The starting design is a nanobody that sits against a helical patch and a neighbouring loop of a Fic family protein from Pseudomonadota. None of the binders here has been made or tested, so every structure and every effect on binding is a prediction.

Target: MPRTQNWIGGSRPGNARFVPPPANAVGPALGDLERYIHHTEHTLPPLVRVALAHAQFETIHPFLDGNGRIGRLLIAMLLEAWEFVPEPLLYVSGYLKKHQRAYYDRLSAIRLDGDWEGWVSFFLEAVEAAADEAQGSIVAIAARIADDRKRVLELGTSTLATLRLFELLPTMPRITIDRAAQLLSVTPPTAAKAIQGLQAADVLRETTGRSRNQSFLYVSYVQLLVD

Starting nanobody: QVQLVESGGGLVQPGGSLRLSCAASGSDVSDLYLGWYRQAPGEQRESVASMLRDGSAFYADSVKGRFTISRDNAKNTVALQMNSLKPEDTAVYYCHAFEYYDDEDYDYWGQGTQVTVSS

Computed backbone of the complex, before any changes:
């Protein structure tokens, strides 16, 4: 279908950043987008299709508020639904938010100049950068875990429960005595000793400041996840 | 100081049942990790049942399905219902409470109650 991009073009220069299409055009345009997303035969590569679908959603602008956030969520959902990339560490939405000016300029160039090729190129750069960042994060995470495992093994106070708990932390980085006892199938005193061992190895840190109902976090690991 | 007093031990025939009870004082049982241990002659003390503060229970494989740990917060007691008893369950049974407070672990033990299963 030729383009909902023409509807974005409402008032032009000077005093409008973006004018959404008239309300009566939104329903048909969304129908066209839905058909495109669910189409089973495509001549374009999956990443190009995601780029086009995202830009079309932003062009249609179907909600009064939150279109940018919803449009960026659509990227993650399509990548997962089309099984194109491993989901956990690919964060294209974060790249677009970090480069927000270029992102809006590329979307505007579609509307003003029909520059779909510029948008697809920018989107593919965003995917590449997100993949590179995810790869770097995986390497940093693996290195941290390896260093910490070595420290845990070198402590003379480490028990089997200590080592078993350490190996669970990447999937459960916040832990309590109750939860450790459950996961390890050990008594609470044994779980407490395992946690104390990981504190001595500088792996776990108590985060609540309370005397009871304490919670322990693998701080260095979690920080690598959010960087 | 937490103190624990067991009761309910005795002599029972194979296949019989006993209910052990443990009265706690000095702290609320809801603040403690509760458990039962046993020690047969010539053996090391072993965990039989443990209870987390949310009431979740864990059991040694040798007693799973036959024993049930429970607590009564209003009476400040913990109990062990022992069904389908076997001669190998013969031991001194100890009530245990554990607390992790200010980065220190505290273990509290009762004096024990004898359970004898014999035909």
């Amino acid at each position: 279908m030729p383009r909902t991009q023409n509807w974005i073009g409402g008032s032009r220069p000077g005093n409008a950043r973006f004018v959404p299409p008239p309300a009566n055009a939104v329903g048909p345009a969304l129908g066209d987008l839905e058909r495109y997303i669910h189409h089973t035969e495509h001549t374009l590569p999956p990443l190009v299709r995601v780029a086009l679908a995202h830009a079309q959603f932003e062009t249609i602008h179907p909600f009064l508020d939150g279109n940018g956030r919803i449009g960026r969520l659509l990227i993650a959902m399509l990548l997962e639904a089309w099984e194109f990339v491993p989901e956990p560490l690919l964060y294209v939405s974060g790249y677009l938010k970090k480069h927000q000016r270029a992102y809006y300029d590329r979307l505007s160039a579609i509307r003003l100049d029909g520059d779909w090729e510029g948008w697809v190129s920018f989107f593919l750069e965003a995917v590449e950068a997100a993949a590179d960042e995810a790869q770097g994060s995986i390497v940093a995470i693996a290195a941290r875990i390896a260093d910490d495992r070595k420290r845990v093994l070198e402590l003379g106070t480490s028990t089997l429960a200590t080592l078993r708990l350490f190996e669970l932390l990447p999937t459960m980085p916040r832990i309590t005595i109750d939860r450790a006892a459950q996961l390890l199938s050990v008594t609470p005193p044994t779980a407490a000793k395992a946690i104390q061992g990981l504190q001595a190895a500088d792996v776990l840190r108590e985060t609540t400041g309370r005397s009871r109902n304490q919670s322990f976090l693998y701080v260095s690991y979690v920080q690598l996840l959010v960087d | 100081q937490v103190q624990l007093v067991e009761s309910g031990g005795g002599l029972v025939q194979p296949g019989g049942s006993l209910r052990l009870s443990c009265a706690a004082s000095g702290s609320d049982v809801s603040d403690l990790y509760l458990g039962w241990y046993r020690q047969a002659p010539g053996e090391q003390r072993e965990s039989v049942a443990s209870m987390l503060r949310d009431g979740s229970a864990f059991y040694a494989d040798s007693v799973k399905g036959r024993f049930t740990i429970s607590r009564d917060n209003a009476k400040n007691t913990v109990a062990l219902q022992m069904n389908s008893l076997k001669p190998e369950d013969t031991a001194v049974y100890y009530c245990h409470a554990f607390e992790y407070y200010d980065d220190e672990d505290y273990d509290y033990w009762g004096q024990g109650t004898q359970v004898t299963v014999s035909s």

Numbering runs sequentially along each chain, not by an antibody scheme. On the helical patch, the binder's Y33 (CDR1), L52, R53 and F58 (CDR2), and H96 and F98 (CDR3) cover target residues I177, D178, Q182, P188, P189 and A192. The binder's D31, E99, Y101 and D102 meet the target loop at S211 and R212, while its Y100 spans the two regions. Each trial makes replacements in the incumbent, the best design so far.

Trial 1. With L52->F and F98->L, is the binder predicted to hold onto the target as well as before?

Result: No, far less well. In the incumbent, L52 rests against target D178 and Q182, and F98 covers target P188, P189 and A192. The variant has no reliable pose from which to read new contacts. Phenylalanine may crowd the first site, and leucine may cover the prolines less well than a flat ring, but the effects cannot be separated.

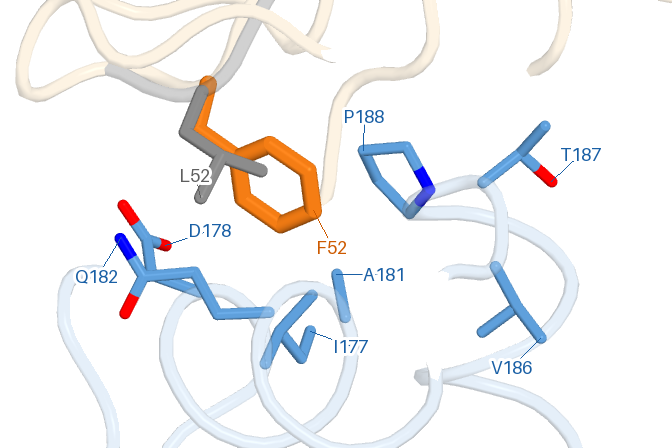
L52->F overlaid on the incumbent's pose near target D178 and Q182, with the old side chain gray, the new one orange and target residues blue. Only one of the repeated predictions is pictured each time, with dashes for its possible hydrogen bonds; the discussion ignores those that don't recur across predictions.

Trial 2. Would H96->W make the binder better?

Result: Probably not; predicted binding is worse. H96 lies against target P189, and with tryptophan the binder cannot be placed with confidence. Aromatic rings often suit proline, but there may be too little room here for a double ring.

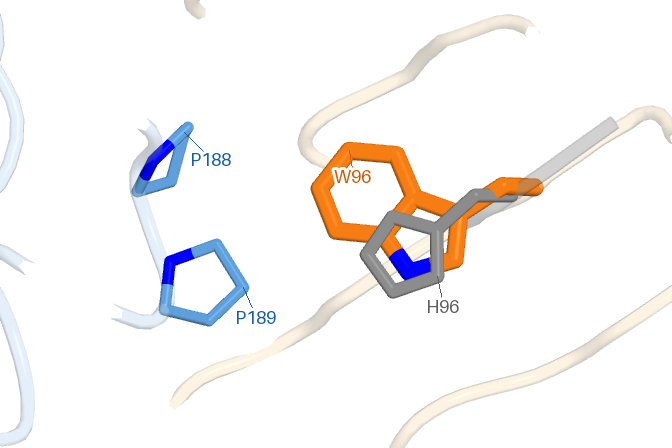
H96->W beside target P188 and P189.

Trial 3. Is Y101->D predicted to strengthen or weaken binding?

Result: To weaken it greatly. Y101 lies along target S211 and R212, whereas the variant's pose is uncertain. Aspartate could in principle pair with the arginine, so the loss suggests that a broad ring serves this position better than a negative charge.

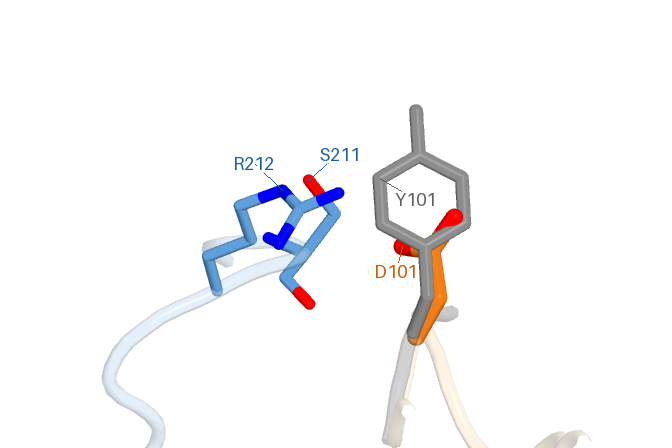
Y101->D beside target S211 and R212.

Trial 4. Gain, loss or no change from H96->A with Y100->D?

Result: A large predicted loss. H96 touches target P189, and Y100 nestles among target I177, A192, Q196 and Q214. No dependable pose emerges for the variant. Both replacements remove a ring, and aspartate also brings charge to a partly nonpolar site, so either or both could be responsible.

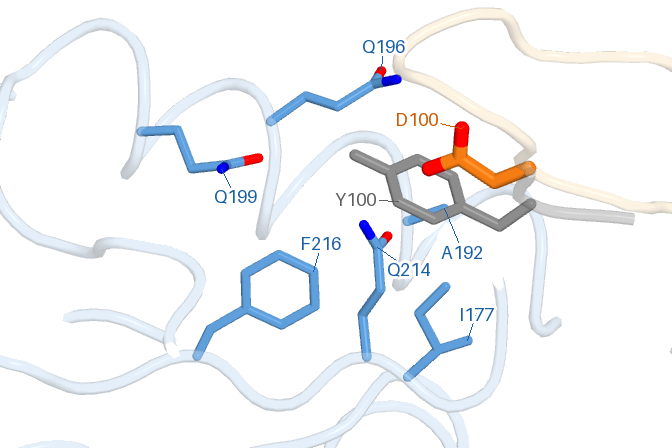
Y100->D overlaid on the incumbent's pose among target I177, A192, Q196 and Q214.

Trial 5. Is the variant with F98->E and Y100->F expected to bind more strongly than the incumbent?

Result: No, far more weakly. Its contacts cannot be assigned reliably. Phenylalanine keeps the ring that Y100 sets against the target, while glutamate puts a charge where F98 meets the nonpolar target residues P188, P189 and A192. Chemistry makes F98->E the likelier culprit, though the lost tyrosine hydroxyl may matter too.

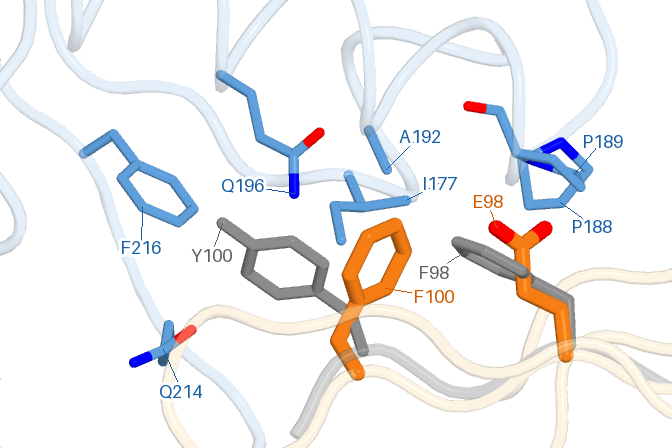
F98->E and Y100->F overlaid on the incumbent's pose near target I177, P188, P189 and A192.

Trial 6. Does the Y33->G variant keep the incumbent's modelled hold on the target?

Result: No, it is predicted to hold far less well. Y33 fits against target I177, D178 and P188 and hydrogen-bonds to D178. Glycine has no side chain for either job and may also loosen the backbone, which could explain why no convincing pose remains.

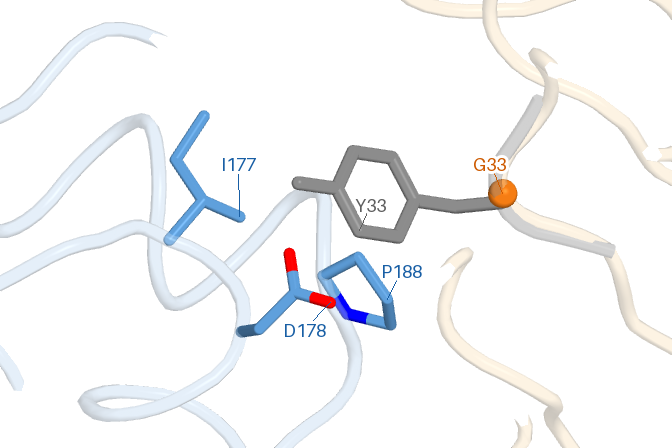
Y33->G overlaid on the incumbent's pose beside target I177, D178 and P188.

Trial 7. Would Y33->I improve the binder?

Result: Probably not; predicted binding is far worse. The pose is again uncertain. Isoleucine offers nonpolar bulk to target I177 and P188, but has neither tyrosine's flat face nor a hydroxyl for target D178. Hydrophobicity alone appears insufficient here.

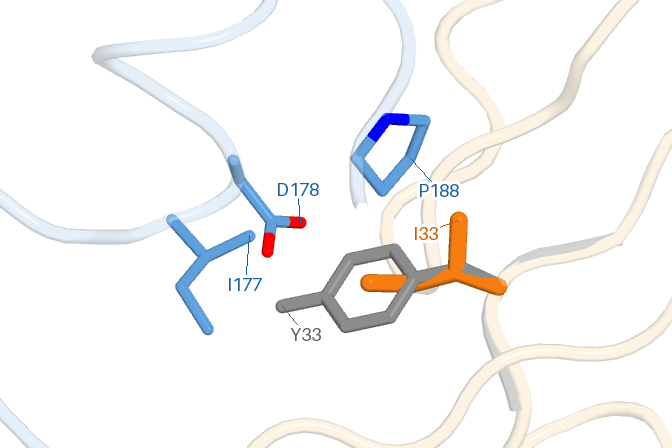
Y33->I overlaid on the incumbent's pose beside target I177, D178 and P188.

Trial 8. Is E99->D predicted to strengthen or weaken binding?

Result: To strengthen it, and the variant becomes the incumbent. Both glutamate and aspartate form a salt bridge with target R212, but aspartate is one methylene shorter. New packing appears elsewhere, between binder D31 and target R212 and between binder D102 and target S211. The shorter link may draw the binder closer to the target loop.

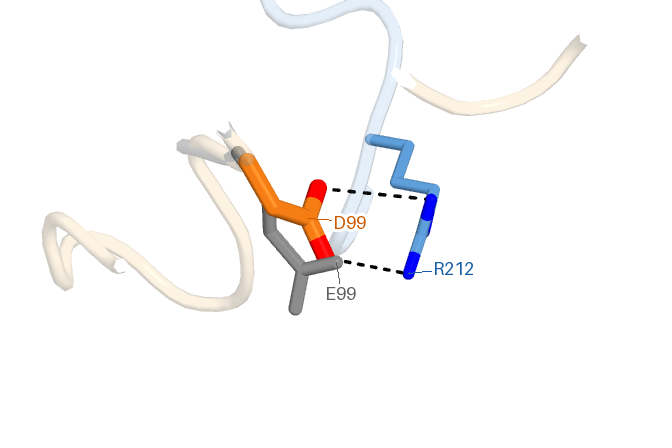
E99->D beside target R212.

Trial 9. Gain, loss or no change from R53->N?

Result: A large predicted loss. R53 forms a salt bridge with target D178 and a hydrogen bond with target N213, while the variant has no trustworthy pose. Asparagine can hydrogen-bond, but it is neutral and probably too short to link these two parts of the target.

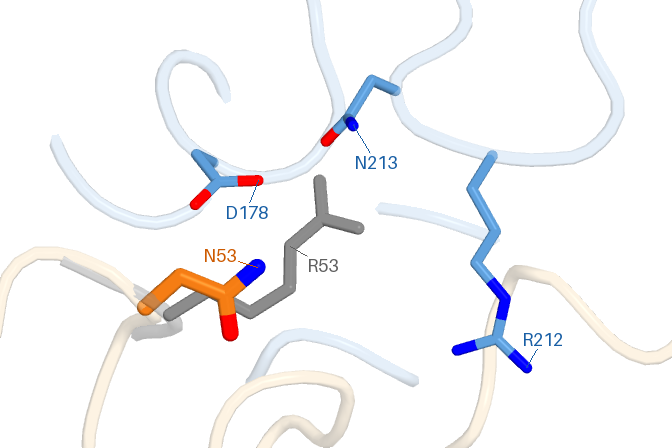
R53->N overlaid on the incumbent's pose near target D178, R212 and N213.

Trial 10. Do Y33->K and D103->L give a stronger predicted binder than the incumbent?

Result: No, a far weaker one. The replacements remove the ring that meets target I177, D178 and P188, and the carboxylate that hydrogen-bonds to target Q214. Lysine might pair with target D178, but no reliable pose supports that. The earlier losses at binder position 33 make it a suspect, without clearing D103->L.

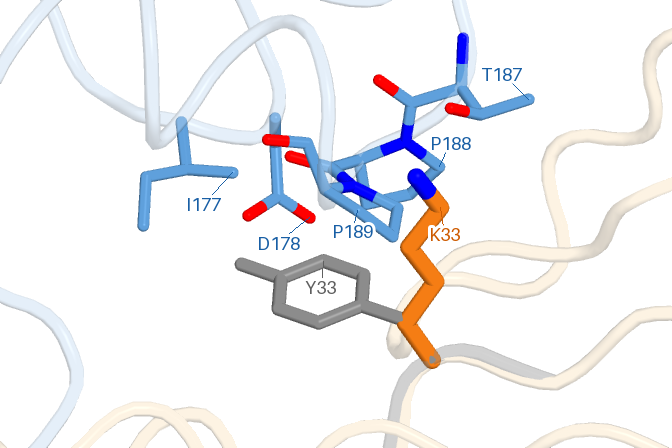
Y33->K overlaid on the incumbent's pose near target I177, D178 and P188.

Trial 11. With Y33->K and Y101->L, is the binder expected to hold on as well as before?

Result: No, much less well. One tyrosine is lost from the target's helical patch and another from beside target S211 and R212, and the new contacts are uncertain. Neither replacement is isolated, but the outcome fits the earlier signs that both positions favor a ring.

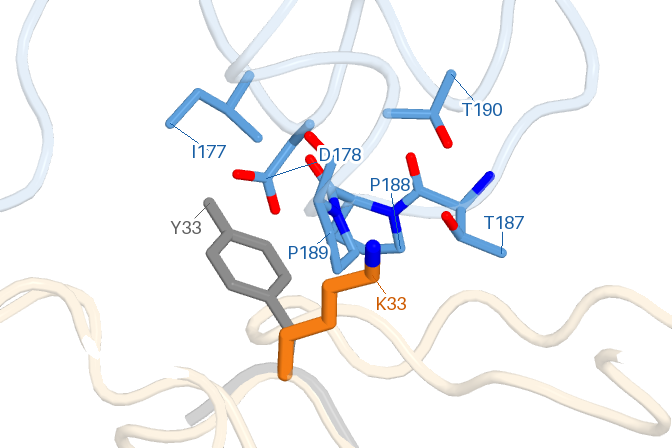
Y33->K overlaid on the incumbent's pose near target I177, D178, P188 and T190.

Trial 12. Would D102->Y with D105->G make the binder better?

Result: Probably, yes; predicted binding improves, and both replacements join E99->D in the incumbent. Y102 loses aspartate's side-chain hydrogen bond to target S211 but keeps the packing and the backbone-to-backbone bond. G105 gives up a salt bridge to target K193 and a hydrogen bond to target Q196, and makes no lasting contact itself. Meanwhile, the binder's D103 gains a backbone hydrogen bond to target Q196. Glycine may let CDR3 settle more comfortably, but the contacts alone do not explain the gain.

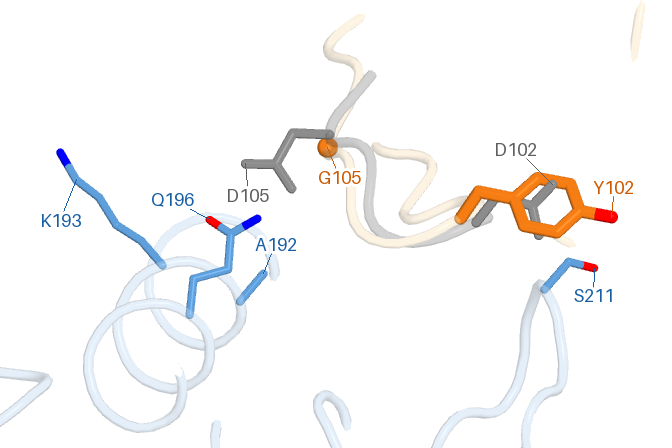
D102->Y and D105->G with target K193, Q196 and S211.

Trial 13. Are F58->R and D103->G together predicted to strengthen or weaken binding?

Result: To strengthen it, and both are carried forward. Where F58 leans on target Q182, R58 lies against target S185 and hydrogen-bonds to it, a plausible use of a long polar side chain. G103 loses the hydrogen bond to target Q214 but keeps the backbone bond to target Q196, and the binder's Y102 now also touches target R210. Either replacement, or both, could supply the gain.

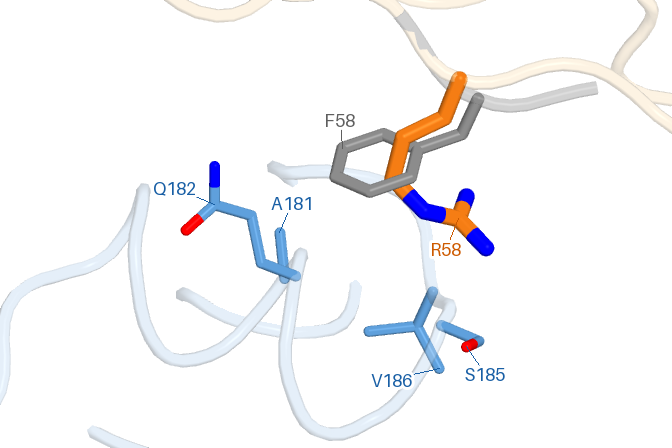
F58->R near target Q182 and S185.

Trial 14. Gain, loss or no change from Y102->D?

Result: Essentially no predicted change, so the incumbent keeps Y102. Aspartate gives up the contact with target R210 and regains a side-chain hydrogen bond to target S211. Both residues sit against S211 and bond to its backbone. The tie hints that D105->G drives the gain in trial 12, although the surrounding sequence now differs.

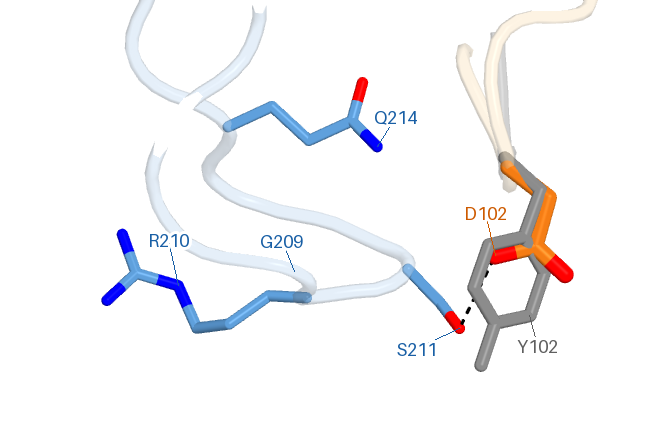
Y102->D beside target R210 and S211.

The best design overall is the one from trial 13, carrying F58->R, E99->D, D102->Y, D103->G and D105->G. It is predicted to bind far better than the starting design, and its interface is modelled with confidence.

Final nanobody: QVQLVESGGGLVQPGGSLRLSCAASGSDVSDLYLGWYRQAPGEQRESVASMLRDGSARYADSVKGRFTISRDNAKNTVALQMNSLKPEDTAVYYCHAFDYYYGEGYDYWGQGTQVTVSS

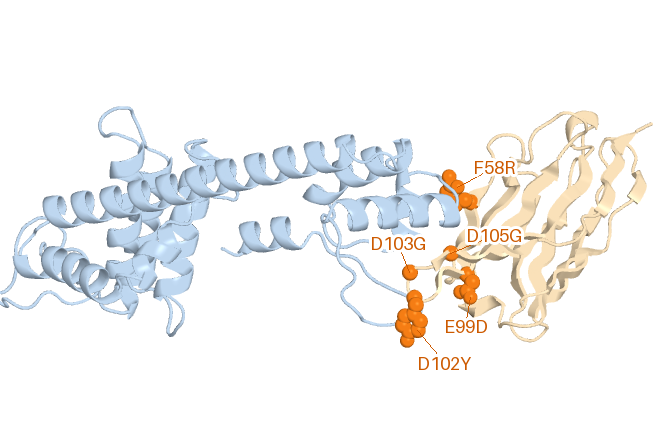
The final complex, with the target pale blue, the binder pale orange and the side chains that differ from the start as orange spheres.

Against this target, the predictions favor an aromatic core on the helical patch. The binder's Y33 supplies a ring for target I177 and P188 and a hydrogen bond for D178. Its F98 covers the two target prolines, and its Y100 meets target I177, A192 and Q196, though the evidence for these two and for L52 comes only from paired replacements. Nearby, the predictions favor arginine at binder position 53, reaching target D178 and N213, and accommodate another at 58, facing target S185.

At the target loop, they favor a short acid at binder position 99 and tyrosine at 101, both engaging target R212, which also forms a salt bridge with binder D31 in the final model. Binder positions 102 and 103 make backbone hydrogen bonds that survive a change of side chain: tyrosine or aspartate serves at 102, and glycine fits at 103, as it does at 105.

The predictions argue against removing the binder's core rings, exchanging them for charges even beside an oppositely charged target residue, shortening R53 to asparagine, or enlarging H96 to tryptophan.